# Minibinder mutations against a DUF4326 protein

The target was a DUF4326 domain-containing protein from Pseudonocardiaceae, possibly a single domain of it. Its binding site combined helical surface with loops, including the C-terminal tail, and was faced by the first two helices of a 72-residue binder.

Target sequence: MIGWSQDELARLELLSAGEPVSVSMRAGVHPRLISWAKSNGLFVRIDRGTKWGNPFVLGRDGDRDTVIERYQHRLACEDSLLAALGELAGKALGCWCAPRRCHGDVLAGILHAGL

Starting binder: SKKVRIYIKAIETLIKILKVQLKKPGASKKIIRFLLRILRNQIKRLKKAGGSKKTVRFFTREFKKLVKKFNQ

Modelled complex:
């Protein structure tokens, strides 16, 4: 069975090269990519159920740019999160927002160097 | 290109994080050293990906300022 979307294949290429990438846990968005990442031990959740979550809520706490910027500042102040960044290296970062921009893009972006 | 834009965003984010960490009382030298290593690598990747000479030079100067402040 083939079923992989073009977006899933593009994200798989990044993961295969050792780059972290955000992936959506919403039903039907990245189902094959998430299954593959889990099977390869490359899946880490970054949603609000984890320490990586963005506590700033879109709409309530600002527009998308604002809540992402607030997350960046929070990350800059949190020694425990900064010390743990290595946990995300090369991983598919499970969130609820991709393909829309979110805090997952901040985390993936700063680790593109492949720690 | 997409890679250039990605690396510029990463570098800008890392510089902001490092500025906060360097101002912070009791900041961890281990964390700052780790972040500086990531920043250096992202500037190298920007250069290899075809980032403009002006942009690479600017970020290299910013990196050197941060290293100097870290070593004070």
């Amino acid at each position: 069975m083939i079923g992989w979307s073009q977006d899933e294949l593009a994200r798989l290429e990044l993961l295969s090269a050792g780059e972290p990438v955000s992936v959506s846990m919403r039903a039907g968005v990245h189902p094959r990519l998430i299954s593959w990442a889990k099977s390869n031990g490359l899946f880490v959740r970054i949603d609000r159920g984890t320490k990586w979550g963005n506590p700033f809520v879109l709409g309530r706490d600002g527009d998308r740019d604002t809540v992402i910027e607030r997350y960046q500042h929070r990350l800059a102040c949190e020694d425990s999160l900064l010390a743990a960044l290595g946990e995300l290296a090369g991983k598919a970062l499970g969130c609820w927002c991709a393909p829309r921009r979110c805090h997952g893009d901040v985390l993936a972006g700063i680790l593109h160097a492949g720690l | 290109s997409k890679k250039v834009r990605i690396y510029i965003k990463a570098i800008e984010t890392l510089i902001k994080i490092l500025k906060v960490q360097l101002k912070k009382p009791g900041a961890s030298k281990k964390i700052i050293r780790f972040l500086l290593r990531i920043l250096r690598n992202q500037i190298k990747r920007l250069k290899k990906a075809g980032g403009s000479k002006k942009t690479v030079r600017f970020f290299t100067r910013e990196f050197k300022k941060l290293v100097k402040k870290f070593n004070q």

All structures and effects on binding described here came from computation, with no experimental measurement. Each candidate mutated the parent sequence, meaning the best binder up to that point, and was compared with it.

## Lysine 16 to phenylalanine

This mutation raised predicted affinity and entered the parent sequence. Lys16, in the binder's first helix, had made no steady contact, whereas Phe16 packed against target His73 and Ala76. The ring probably covered surface that the flexible lysine had left exposed.

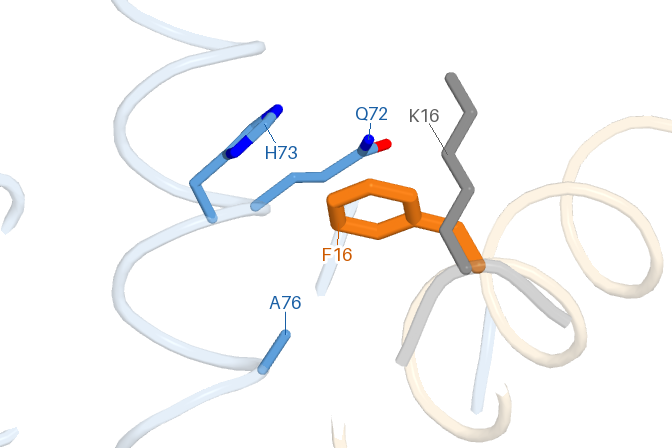
Lysine 16 to phenylalanine near target Gln72, His73 and Ala76, with the old side chain gray, the new one orange and target residues blue. These views use one predicted model apiece and draw its polar contacts as dashes; the text follows the consensus of the predictions, so the two can differ.

## Phenylalanine 16 to glutamine, isoleucine 17 to serine, glutamine 21 to tyrosine

This candidate was a far poorer predicted binder and could not be placed reliably. In the parent, Phe16 and Ile17 had covered target His73, Ala76 and Leu82, while Gln21 hydrogen-bonded to target Asp79 and the Ala76 backbone. Both packing and polar pairing may have suffered.

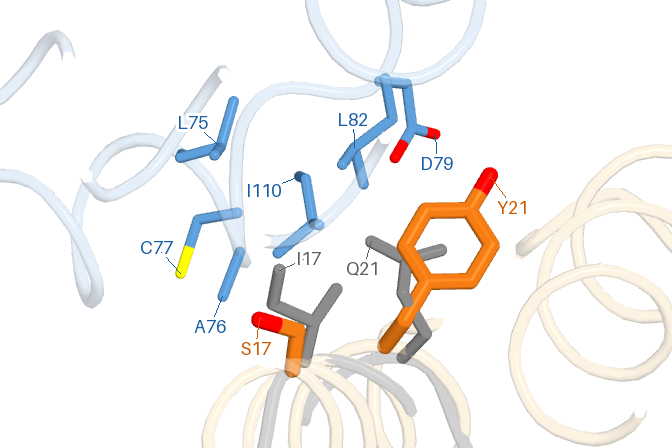
Glutamine 21 to tyrosine and isoleucine 17 to serine, overlaid on the parent's pose near target Ala76, Asp79 and Leu82.

## Leucine 35 to aspartate

Predicted affinity was much lower, and the binding position became uncertain. Leu35, in the second helix, had only grazed target Leu82 and Leu85, but a charge beside these leucines would probably be costly to shield from water.

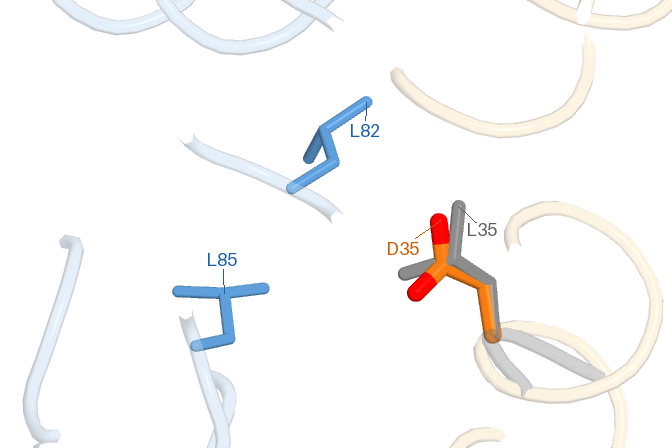
Leucine 35 to aspartate, overlaid on the parent's pose near target Leu82 and Leu85.

## Lysine 24 to glutamate, phenylalanine 34 to leucine, glutamine 42 to arginine

The combination was computed to be strongly unfavorable, with no dependable complex. The loop residue Lys24 had formed a salt bridge with target Asp79, which glutamate would be expected to repel. Phe34 had packed on target Leu85 and Gln42 had bonded to the target's His112 backbone, so the cause remained unresolved.

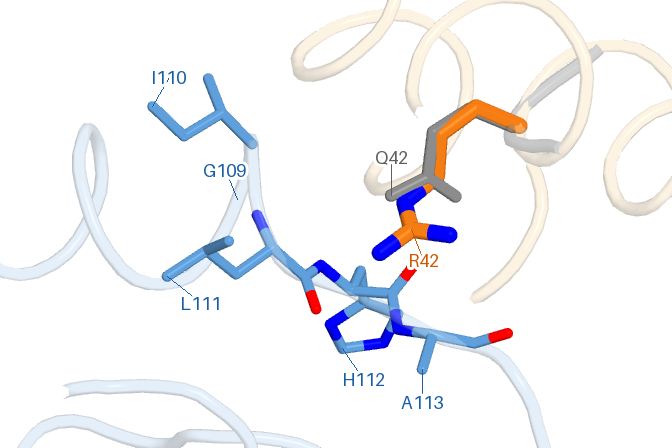
Glutamine 42 to arginine, overlaid on the parent's pose near target His112 and Ala113.

## Alanine 10 to glutamate, isoleucine 38 to aspartate, glutamine 42 to leucine

Predicted affinity fell steeply. Glu10 hydrogen-bonded to target His112, Asp38 met target Ala113, and Leu42 replaced a backbone hydrogen bond with packing on His112. However, binder Thr13 and Leu14 lost target Ile110. Ala10 and Ile38 had both brushed that isoleucine, suggesting that the new acids suited this nonpolar neighborhood poorly.

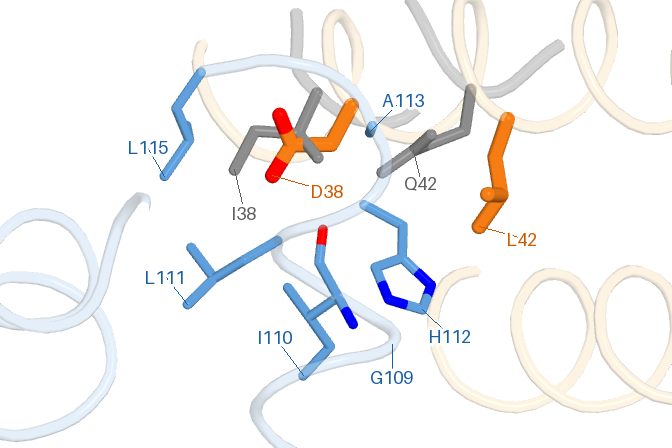
Glutamine 42 to leucine and isoleucine 38 to aspartate near target Ile110, His112 and Ala113.

## Glutamine 42 to leucine

Alone, this mutation gave a better predicted binder and was kept. Leu42 traded the backbone hydrogen bond for packing on target His112 and Ala113, and binder Ile38 and Asn41 also gained contacts. Nonpolar cover apparently outweighed the bond, pointing to one or both acids as the preceding candidate's problem.

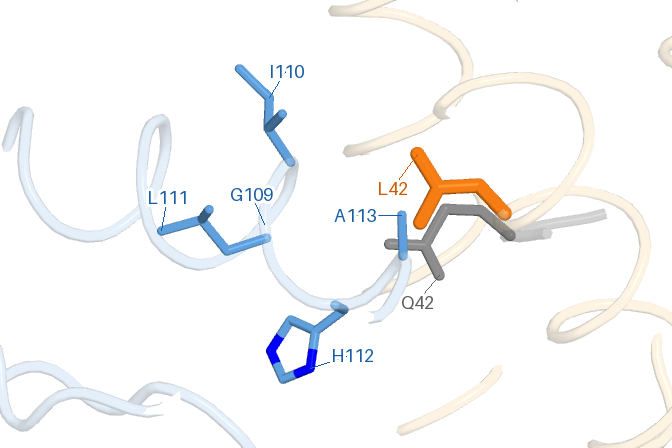
Glutamine 42 to leucine near target His112 and Ala113.

## Leucine 66 to phenylalanine

Predicted affinity was essentially unchanged, and the parent was retained. Neither side chain at this third-helix position contacted the target steadily, although binder Phe16 picked up target Gln72.

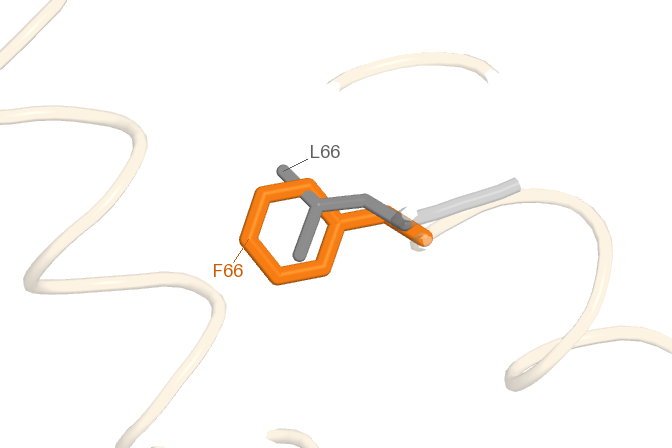
Leucine 66 to phenylalanine, with no target residue close enough to draw.

## Threonine 13 to proline, leucine 42 to glutamine, valine 56 to isoleucine

These mutations produced a much poorer predicted binder. Pro13 lost threonine's hydrogen bond to target Gln72 and its packing on Ile110, and may have distorted the first helix. Gln42 reverted to backbone hydrogen bonds in place of leucine's packing. Position 56 stayed off the interface.

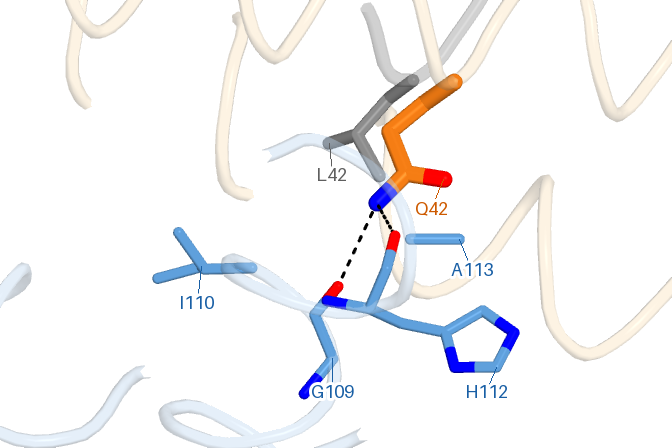
Leucine 42 to glutamine near target Gly109, His112 and Ala113.

## Leucine 42 to valine

Despite its conservative chemistry, the swap was computed to be highly unfavorable. Val42 kept target Ala113 but lost His112. Being nonpolar was apparently insufficient, since valine is shorter than leucine and less suited to a helix.

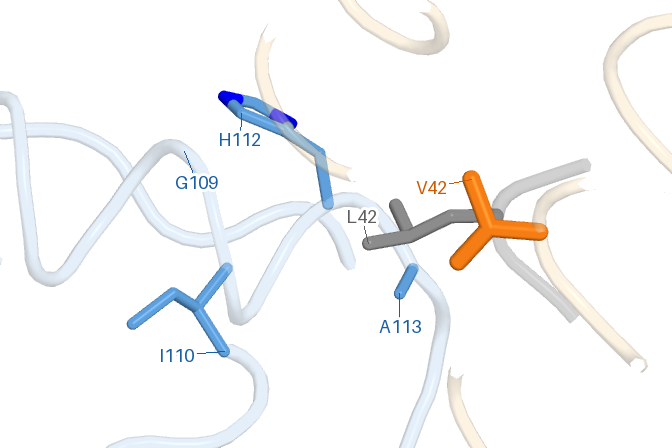
Leucine 42 to valine near target His112 and Ala113.

## Serine 28 to tyrosine, phenylalanine 34 to tyrosine, leucine 35 to methionine

Predicted affinity dropped sharply, and no placement was trustworthy. The loop residue Ser28 had lacked steady contacts, while Phe34 had rested on target Leu85 and Leu115, and Leu35 on target Leu82. The fit against these leucines may have been disturbed, but no mutation was isolated.

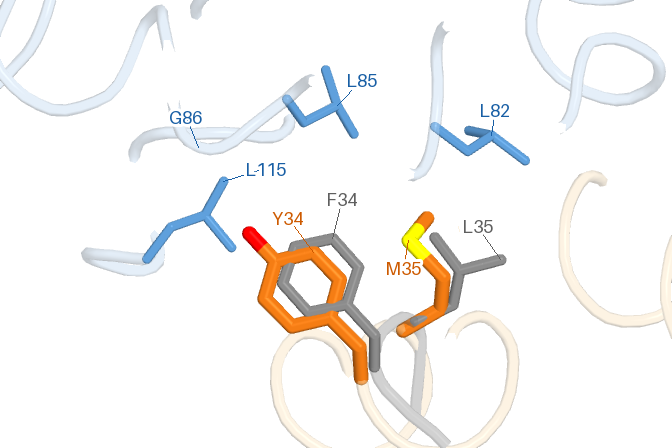
Phenylalanine 34 to tyrosine and leucine 35 to methionine near target Leu82, Leu85 and Leu115.

## Isoleucine 38 to leucine

This mutation was computed to be favorable and was carried forward. Ile38 had packed on target Ile110, Ala113 and Leu115, whereas Leu38 kept only Ala113, so the contacts did not explain the gain. Leucine's greater helix preference may have contributed.

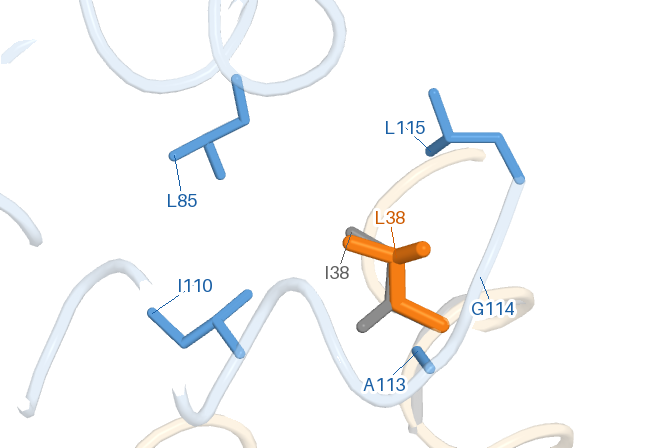
Isoleucine 38 to leucine near target Ile110, Ala113 and Leu115.

## Lysine 9 to arginine

The computed effect was about neutral, so Lys9 stayed. This first-helix mutation preserved the positive charge, and neither residue engaged the target steadily.

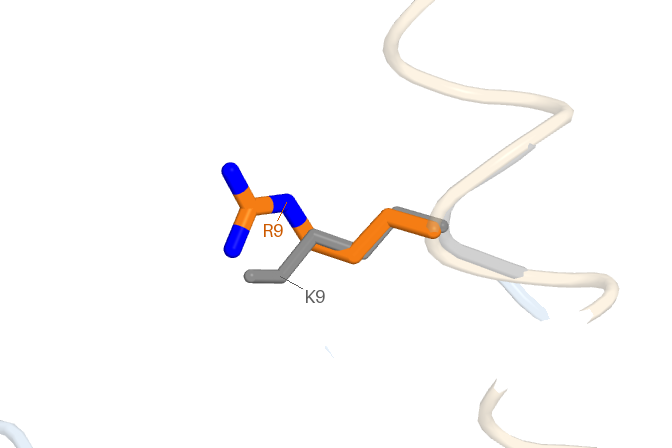
Lysine 9 to arginine, with no target residue near enough to show.

## Lysine 3 to alanine, isoleucine 6 to arginine, alanine 10 to glycine

Predicted affinity was higher, and this candidate became the parent sequence. Ile6 had only skimmed target His112; Arg6 packed on it and formed a salt bridge with target Glu19, which binder Tyr7 now also hydrogen-bonded. Gly10 touched target Gly109 more lightly than alanine had, and position 3 remained out of contact. The polar links plausibly helped, though individual contributions were not separated.

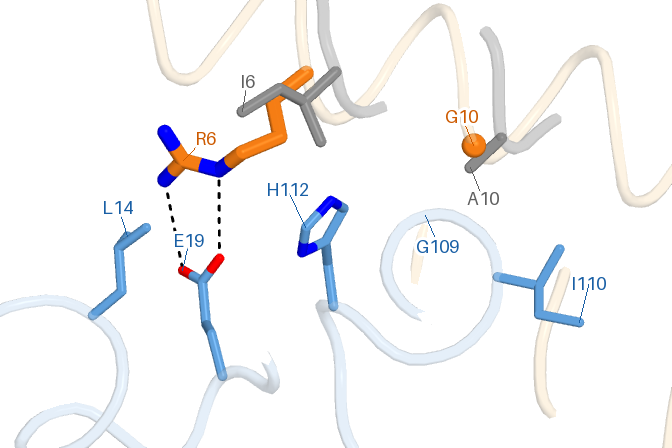
Isoleucine 6 to arginine and alanine 10 to glycine near target Glu19, Gly109 and His112.

## Arginine 6 to histidine, isoleucine 17 to leucine, asparagine 41 to methionine

The result was a poorer predicted binder. His6 lost the salt bridge to target Glu19, and binder Tyr7 also let go of that acid. Leu17 exchanged target Leu82 and Ile110 for Leu75. Met41's firmer packing on target Ala113 apparently failed to compensate.

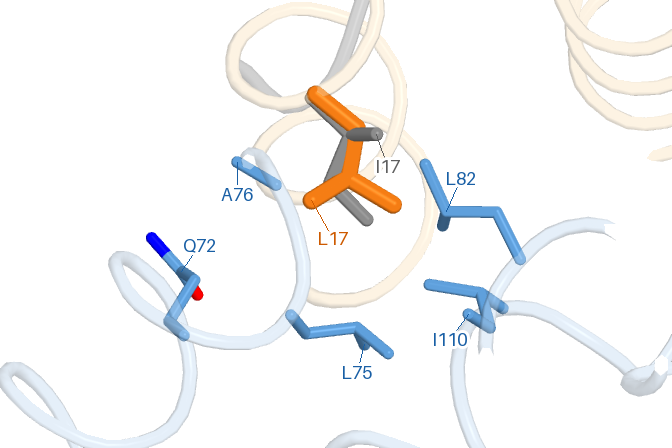
Isoleucine 17 to leucine near target Leu75, Ala76, Leu82 and Ile110.

## Tyrosine 7 to arginine

Predicted affinity was lower. Tyr7 had hydrogen-bonded to target Glu19 and packed on both Glu19 and His112. Arg7 formed a salt bridge with Glu19, but binder Arg6 lost its own, along with its His112 packing. The arginines seemed to compete for one acid, while the ring's packing disappeared.

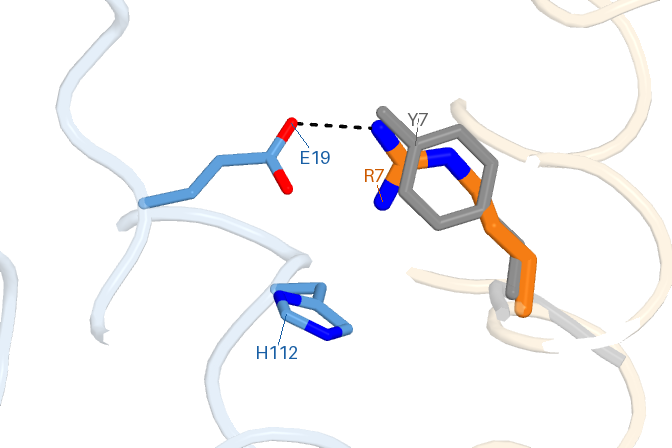
Tyrosine 7 to arginine near target Glu19 and His112.

## Phenylalanine 34 to glutamate

Predicted affinity barely moved, and the mutation was not adopted. Glu34 gave up phenylalanine's contacts with target Leu85 and Leu115, while binder Arg37 began packing on Leu115. That substitute may have offset the loss.

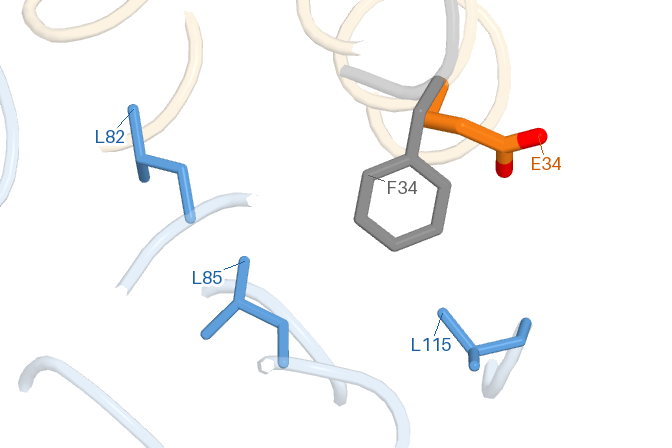
Phenylalanine 34 to glutamate near target Leu85 and Leu115.

## Leucine 38 to aspartate

This change was computed to be unfavorable. In this parent, Leu38 had packed on target Leu111 and Leu115, whereas Asp38 made only glancing contacts, and binder Ile17 lost target Ile110. A short, charged side chain probably matched this hydrophobic patch poorly.

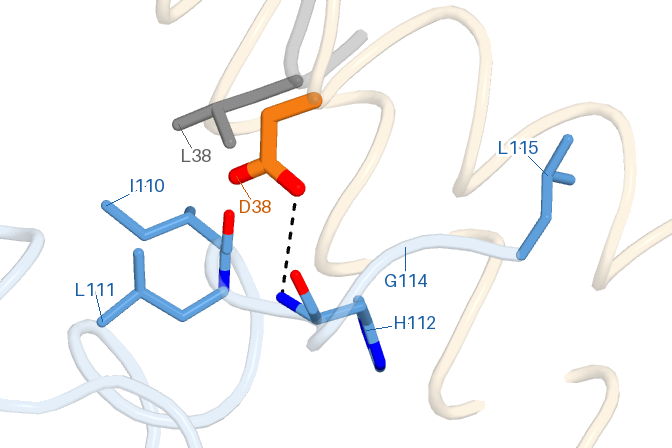
Leucine 38 to aspartate near target Ile110, Leu111 and Leu115.

## Serine 28 to aspartate, leucine 38 to methionine, arginine 45 to aspartate

Together these lowered predicted affinity. Met38 extended leucine's packing to target Leu85 and Ile110, while Asp28 lost serine's faint touch on target Asp79. Asp45 forfeited arginine's salt bridge with target Glu19 and its hydrogen bond to the His112 backbone. This charge reversal was a plausible cause, but was not tested alone.

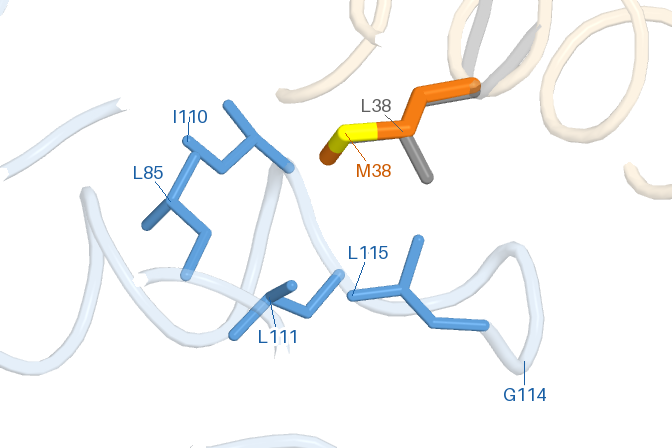
Leucine 38 to methionine near target Leu85, Ile110, Leu111 and Leu115.

## The final binder and the target's preferences

The best design carried Ala3, Arg6, Gly10, Phe16, Leu38 and Leu42. It was a far better predicted binder than the start, with a confidently modelled interface.

Final binder: SKAVRRYIKGIETLIFILKVQLKKPGASKKIIRFLLRLLRNLIKRLKKAGGSKKTVRFFTREFKKLVKKFNQ

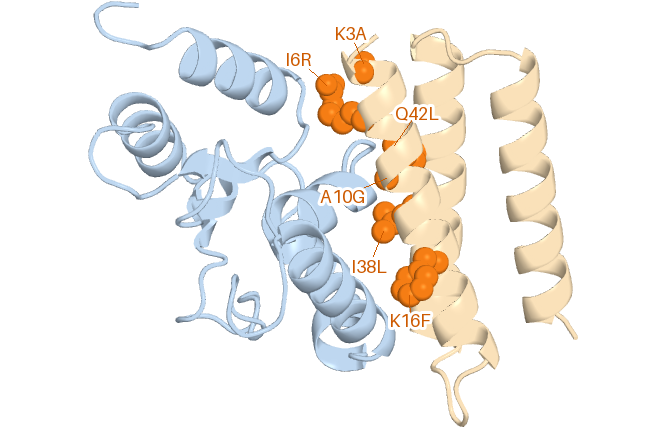
The final complex, with the target pale blue, the binder pale orange and side chains that differ from the start as orange spheres.

The predictions favored a nonpolar center. On the binder's first helix, Phe16 covered target Gln72, His73 and Ala76, with Leu14, Ile17 and Val20 packing nearby. On the second, Ile31 and Leu35 met target Leu82, and leucines were preferred at 38 and 42 against the target's tail. Binder Phe34 appeared replaceable, and the mutations at 9 and 66 mattered little.

Around that center, the favored design matched polar partners. Binder Arg6, Tyr7 and Arg45 engaged target Glu19, Gln21 and Lys24 engaged target Asp79, and Thr13 hydrogen-bonded to target Gln72. The predictions argued against aspartate at binder positions 35 and 38, valine or glutamine at 42, and arginine in place of Tyr7. Less certainly, because they came only in combinations, they also disfavored proline at 13 and acids at 24 or 45.